Q: The target is the Phage-Barnase-EndoU-ColicinE5/D-RelE like nuclease 2 domain-containing protein.

Target sequence: MILGIAHSINAVPIRLTDERWEHILDSHPELASYRETILDAIENPDYILASRRGALSAVVVLGRKAFLHVFYVEKSPRDGFILSAYLEEKMDKTKIVWRKENQEE

Starting minibinder: QEFASMSGEEAVRAMLAEKYGDAEAALAELARKDDEELARNALRVVADALGIPDPEEATEEQKSSPGWENYYMILFLVDRFEQ

Predicted complex (target, then binder):
């Protein structure tokens, strides 16, 4: 079952399924109230990080040591899905491939 | 405590351990492969788990299944293993 769809910065529809949401909550129960925040991070990230193998991470800064990482895949221009999500205290700036234009001062 | 509860990552590690005997050893071996060979091996893992004889002939319906999409989780774990 699809719980929500967010459109990435490339305008790709990214699904959050109940199977992926359940897996996220099993590993990170502290994210139980973050479903909409996770979807919003896909649509309006502060940064996008890329790995060597093509997985993308939409990162939203929630606070000084609070970075929401939403890992997602764009399977095609018409289909993608959320793979996993974490709340971490930092991000690897060497992997940034996109950042929001208006840099906050 | 950071790995006490892993999402789809834990499920994929179990699948790799079942196929190769040891999930960490499997990730290390997959990480040594070039991108084409890694993709082929990752597809074989998910195809075996789903009972699909030839991953290159998988239907679009099979490719849309959650089990098939674990292919991307394997690639994600290989990248994280290298870090």
């Amino acid at each position: 079952m699809i719980l929500g769809i967010a459109h990435s910065i490339n305008a790709v529809p990214i699904r959050l399924t109940d199977e992926r949401w359940e897996h996220i909550l099993d590993s990170h129960p502290e994210l139980a109230s973050y479903r909409e925040t996770i979807l919003d991070a896909i649509e309006n990230p502060d940064y996008i990080l890329a790995s060597r193998r093509g997985a993308l991470s939409a990162v939203v800064v929630l606070g000084r040591k609070a970075f929401l990482h939403v890992f997602y895949v764009e399977k095609s221009p018409r289909d993608g899905f959320i793979l996993s999500a974490y709340l971490e205290e930092k991000m690897d700036k060497t992997k940034i491939v996109w950042r929001k234009e208006n840099q906050e001062e | 405590q950071e790995f006490a509860s892993m999402s789809g990552e834990e499920a994929v590690r179990a699948m790799l351990a079942e196929k190769y005997g040891d999930a960490e050893a499997a990730l290390a071996e997959l990480a040594r492969k070039d991108d084409e060979e890694l993709a082929r091996n990752a597809l074989r893992v998910v195809a075996d788990a789903l009972g699909i004889p030839d991953p290159e002939e998988a239907t679009e319906e099979q490719k849309s299944s959650p089990g098939w999409e674990n292919y991307y989780m394997i690639l994600f774990l290989v990248d994280r293993f290298e870090q």

A: The structures and outcomes that follow are all computed predictions, not measurements.

Q: Binder A14, in helix 1, has no lasting contact with the target. Where does the A14E variant stand relative to the starting baseline?

A: Behind it in predicted binding, so the baseline stays. The variant cannot be placed reliably on the target, and the contacts do not explain why.

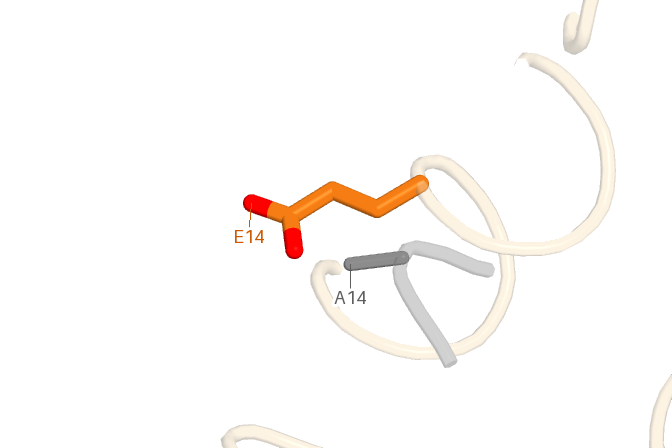
A14E, with the old side chain gray and the new one orange; target residues, blue in close-ups, are too distant to appear here. These views use one predicted model apiece and draw its polar contacts as dashes; a bond that most other predictions lack is treated as absent in the text.

Q: In the binder, A14 makes no contact, loop residue K33 grazes target R52, and loop residue K63 has a backbone hydrogen bond with target K75. What does A14E+K33L+K63L do to binding?

A: It greatly enhances predicted binding and becomes the baseline. L33 forms a backbone hydrogen bond with target R52, while E14 and L63 have no stable partners. Binder M6 and S7 gain backbone hydrogen bonds with target H23 and R20, respectively, and binder E9 settles against target S27. Binder E69 loses its contacts with target K75 and F81.

Removing two lysines may ease repulsion from this basic surface. No single mutation can take the credit, though A14E alone is unfavorable.

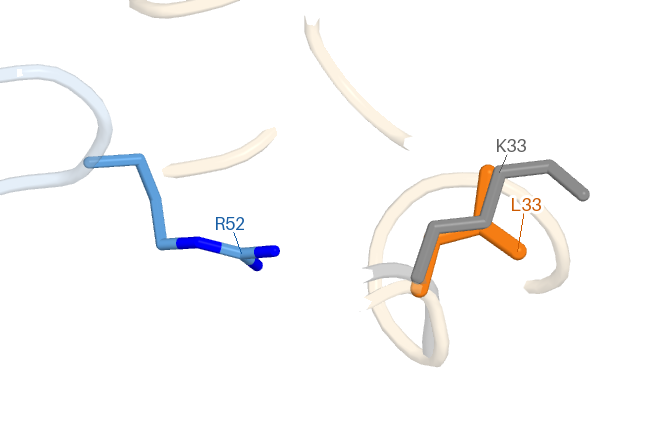
K33L beside target R52, with the old binder laid onto the new pose.

Q: Binder loop residue D34 has a backbone hydrogen bond with target R52. Which way does D34E shift affinity?

A: Sharply downward in the prediction, leaving no dependable binding arrangement. The charge is unchanged, so the loop may need the shorter aspartate to hold its shape.

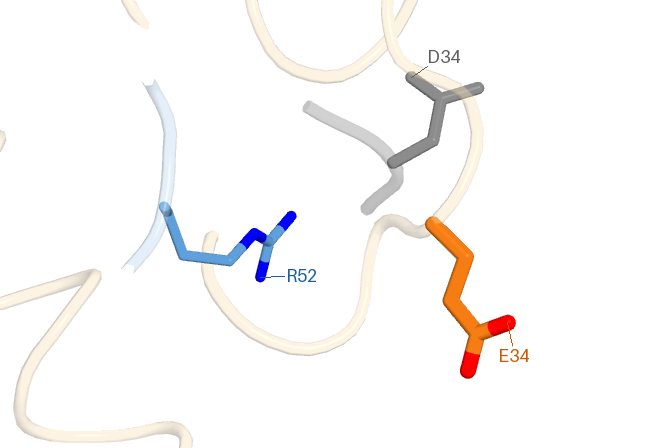
D34E beside target R52, overlaid on the baseline pose.

Q: Binder loop residue G8 brushes target R20 and H23, while P66 and N70 in helix 4 now lack steady contacts. Should G8V+P66S+N70Q go into affinity maturation?

A: No, it is predicted to undermine binding severely, and the binder's placement becomes uncertain. Valine might crowd the loop, or losing proline might alter helix 4, but these effects cannot be separated.

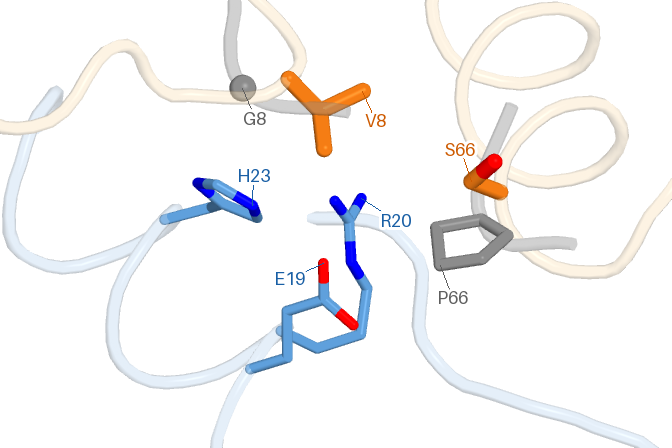
G8V and P66S with target E19, R20 and H23, overlaid on the baseline pose.

Q: F76, in binder helix 4, rests against target F71, S84 and Y86. What happens when the binder carries F76W?

A: Predicted binding deteriorates badly, and no convincing complex emerges. Tryptophan is still aromatic, but its larger ring system may not fit the space that phenylalanine fills.

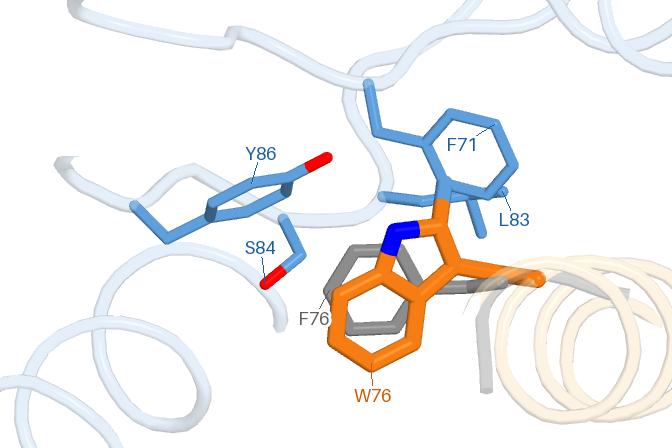
F76W among target F71, L83, S84 and Y86.

Q: Binder M6 and S7 have backbone hydrogen bonds with target H23 and R20. D79, in helix 4, hydrogen-bonds to target S51, touches F71 and forms a salt bridge with K95. Is M6S+S7E+D79W worth synthesizing for tighter binding?

A: No, it is expected to bind far worse, and its contacts are unresolved. Tryptophan would put bulk where a small acid has polar partners, although the loop mutations may also contribute.

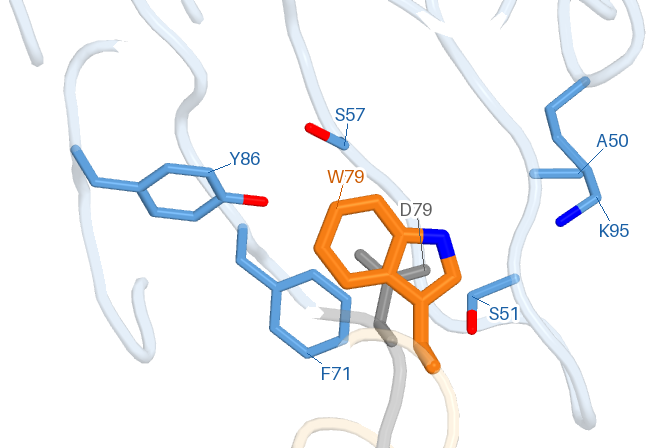
D79W with nearby target residues including S51, F71 and K95.

Q: Y72, in binder helix 4, lies against target V73, F81 and L83. Where does Y72H stand relative to the baseline?

A: Far behind in modelled binding, with no trustworthy placement. The smaller, more polar histidine probably covers this hydrophobic patch poorly.

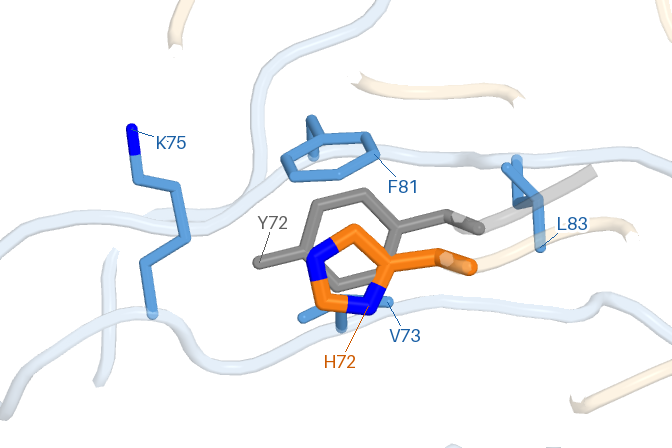
Y72H with target V73, K75, F81 and L83.

Q: What does F76R do to binding, given that binder F76 contacts target F71, S84 and Y86?

A: It strongly impairs predicted binding, and the complex is poorly defined. Arginine would bring a charge into a largely aromatic site. Taken with F76W, this suggests that both size and nonpolar character matter here.

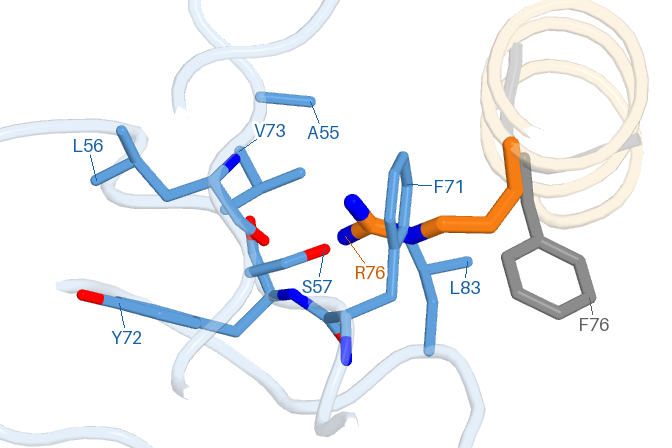
F76R overlaid on the baseline pose, with target residues including F71, V73 and L83.

Q: Binder L38, in helix 3, leans on target R52, and M73, in helix 4, on target L83. Binder D79 engages target S51, F71 and K95. Which way does L38E+M73E+D79N shift affinity?

A: Predicted affinity drops steeply, with no reliable new contacts to inspect. Two nonpolar packing residues become charged, and position 79 loses the charge behind its salt bridge. Any of these could be responsible.

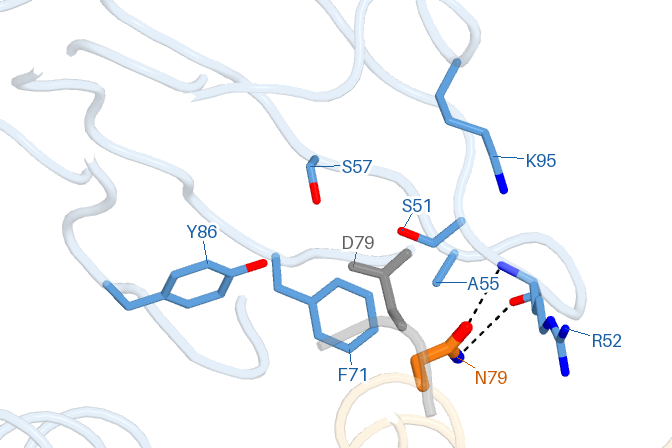
D79N with target residues including S51, R52, F71 and K95.

Q: D35, in binder helix 3, nestles against target R52 and R53, forming a salt bridge with the former and a hydrogen bond to the latter's backbone. Should D35N go into affinity maturation?

A: No, computed binding is much weaker, and the binder has no clear position. Asparagine is about the same size and can still hydrogen-bond, which points to the negative charge as the important feature.

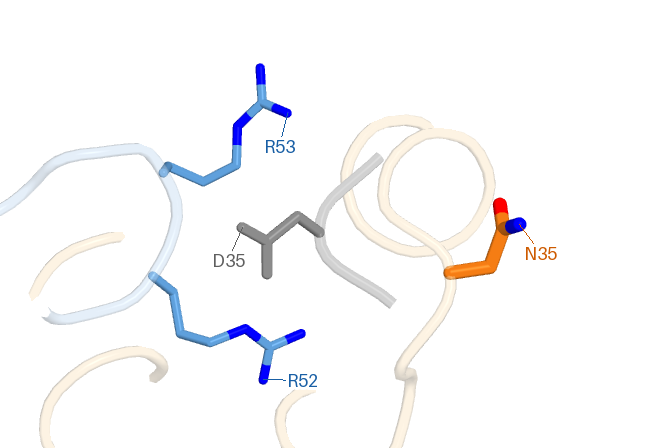
D35N beside target R52 and R53, overlaid on the baseline pose.

Q: Binder loop residue S7 has a backbone hydrogen bond with target R20. What happens with S7T?

A: Binding is predicted to deteriorate. T7 only skims target H23, the bond with R20 is gone, and binder M6 loses its backbone bond with H23. Threonine's extra methyl group may nudge the loop out of alignment.

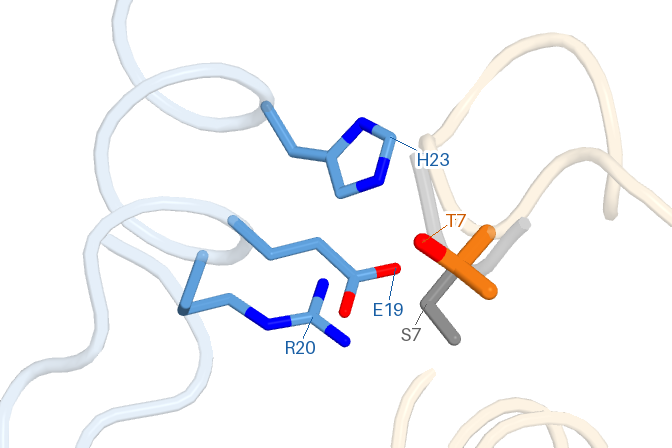
S7T near target E19, R20 and H23.

Q: E82, in binder helix 4, forms salt bridges with target R52 and K95. Is E82R worth making for tighter binding?

A: No, it is expected to bind much more weakly, without a settled orientation. Reversing the charge probably turns attraction to both basic residues into repulsion.

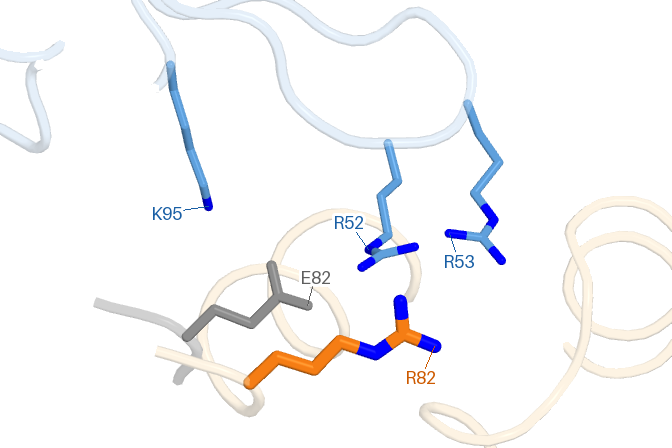
E82R with target R52, R53 and K95.

Q: In binder helix 3, L38 sits against target R52 and A39 against target R53, which Y71 of helix 4 also brushes. Where does L38K+A39E+Y71V stand?

A: Far behind the baseline in the prediction, with no credible docking. Lysine may repel target R52, and glutamate may be too large for position 39 despite its complementary charge. Neither effect is isolated from the loss of tyrosine.

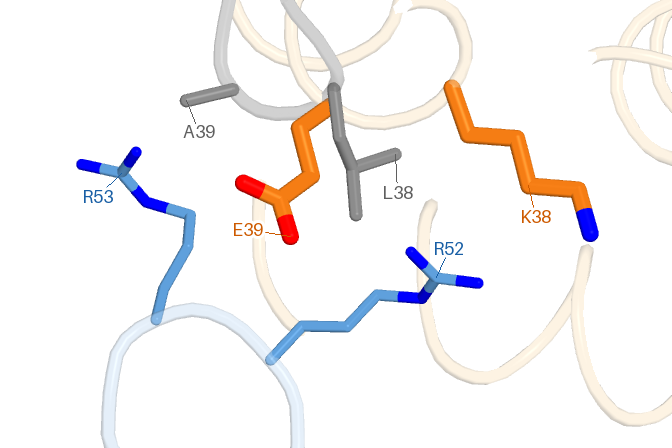
L38K and A39E beside target R52 and R53.

Q: What does A39M alone do to binding, at that same contact with target R53?

A: It impairs modelled binding severely and leaves the interface undefined. Both larger replacements at position 39 appear in weaker variants, suggesting that there is little room there.

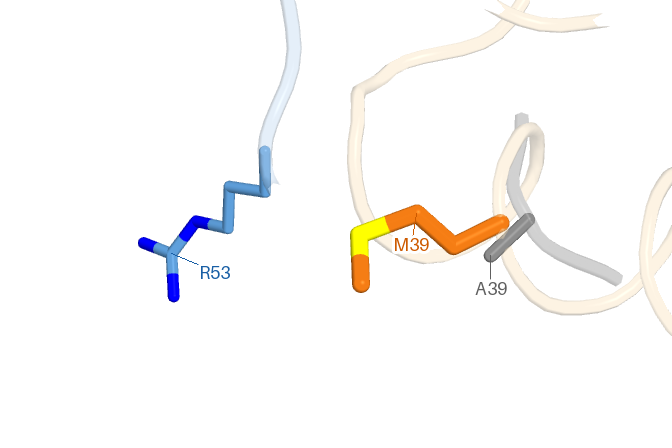
A39M next to target R53.

Q: In binder helix 4, P66 has no steady partner, Y71 grazes target R53, and D79 meets target S51, F71 and K95. Which way does P66R+Y71D+D79T move affinity?

A: Far downward by prediction, with the placement again uncertain. Threonine cannot preserve the salt bridge. Every variant replacing D79 fares poorly, but each carries other mutations, so the importance of aspartate remains an inference.

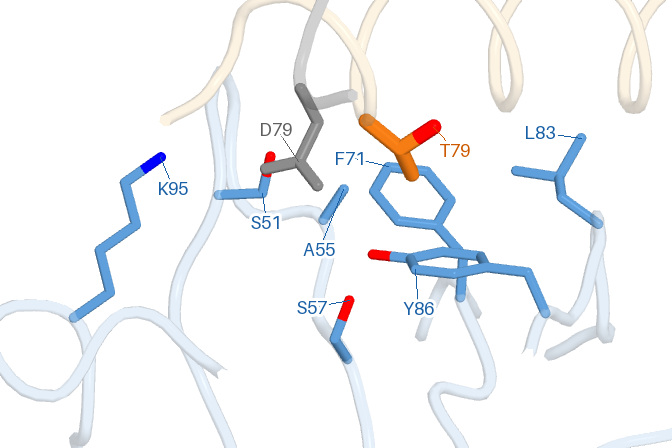
D79T overlaid on the baseline pose, with target residues including S51, F71 and K95.

Q: N70, in binder helix 4, has no persistent target contact in the baseline. Should N70D go into affinity maturation?

A: Yes, it boosts predicted binding and becomes the baseline. D70 has no persistent contact either, but packing appears elsewhere: binder M6 against target E19, binder E69 against target F81, and binder M73 against target R20. The added negative charge may suit the basic surface and help the helix settle, which would be an indirect effect.

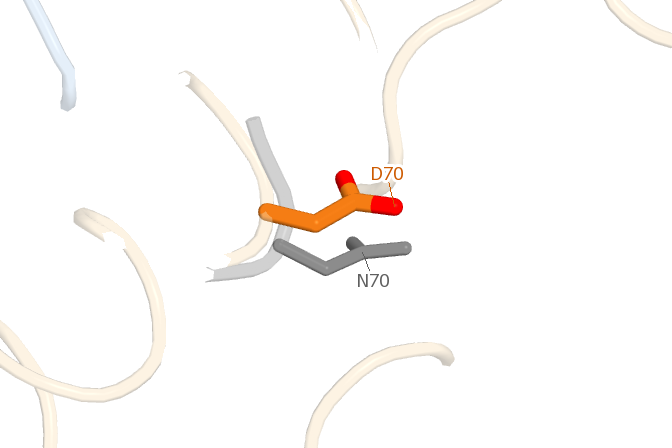
N70D, with no target residue near enough to draw.

Q: Binder A31, in helix 2, and V78, in helix 4, lightly touch target R52, while binder Y72 covers target V73, F81 and L83. What happens with A31D+Y72I+V78Y?

A: Predicted binding falls far below the new baseline, with no well-defined complex. As with histidine, isoleucine may fail to replace tyrosine's broad contact, though the other two mutations could share the blame.

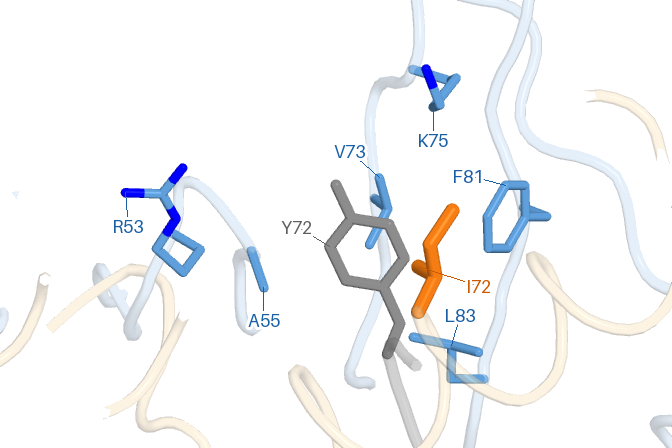
Y72I overlaid on the baseline pose, with target residues including V73, F81 and L83.

Q: Which design comes out best overall?

A: The one carrying A14E+K33L+K63L+N70D, which has a confidently modelled interface and far better predicted binding than the start.

Final sequence: QEFASMSGEEAVREMLAEKYGDAEAALAELARLDDEELARNALRVVADALGIPDPEEATEEQLSSPGWEDYYMILFLVDRFEQ

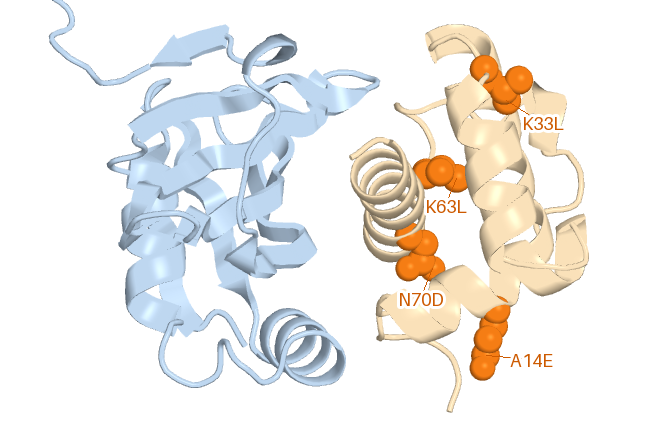
The final complex, with the target pale blue, the binder pale orange and the mutated side chains as orange spheres.

Q: What does this target want from a binder?

A: The predictions favor a nonpolar face on helix 4 with acidic residues around it. Binder Y72, M73 and F76 cover the target strands bearing F71, V73, F81, L83 and Y86, with tyrosine preferred at 72 and phenylalanine at 76. Among the acids, binder D35 pairs with target R52, E82 with target R52 and K95, and E69 with target R15 and R20, while D79 hydrogen-bonds to target S51. Single mutations support the need for charge at 35 and 82.

They also favor compact side chains at binder S7, D34 and A39, and a more negative binder, provided the charge is well placed: N70D helps, as does the combination removing K33 and K63, but A14E alone does not. The changes to avoid are adding positive charge near target R52 and K95, neutralizing the paired acids, making the aromatic core more polar, and enlarging closely fitted residues, even by one carbon.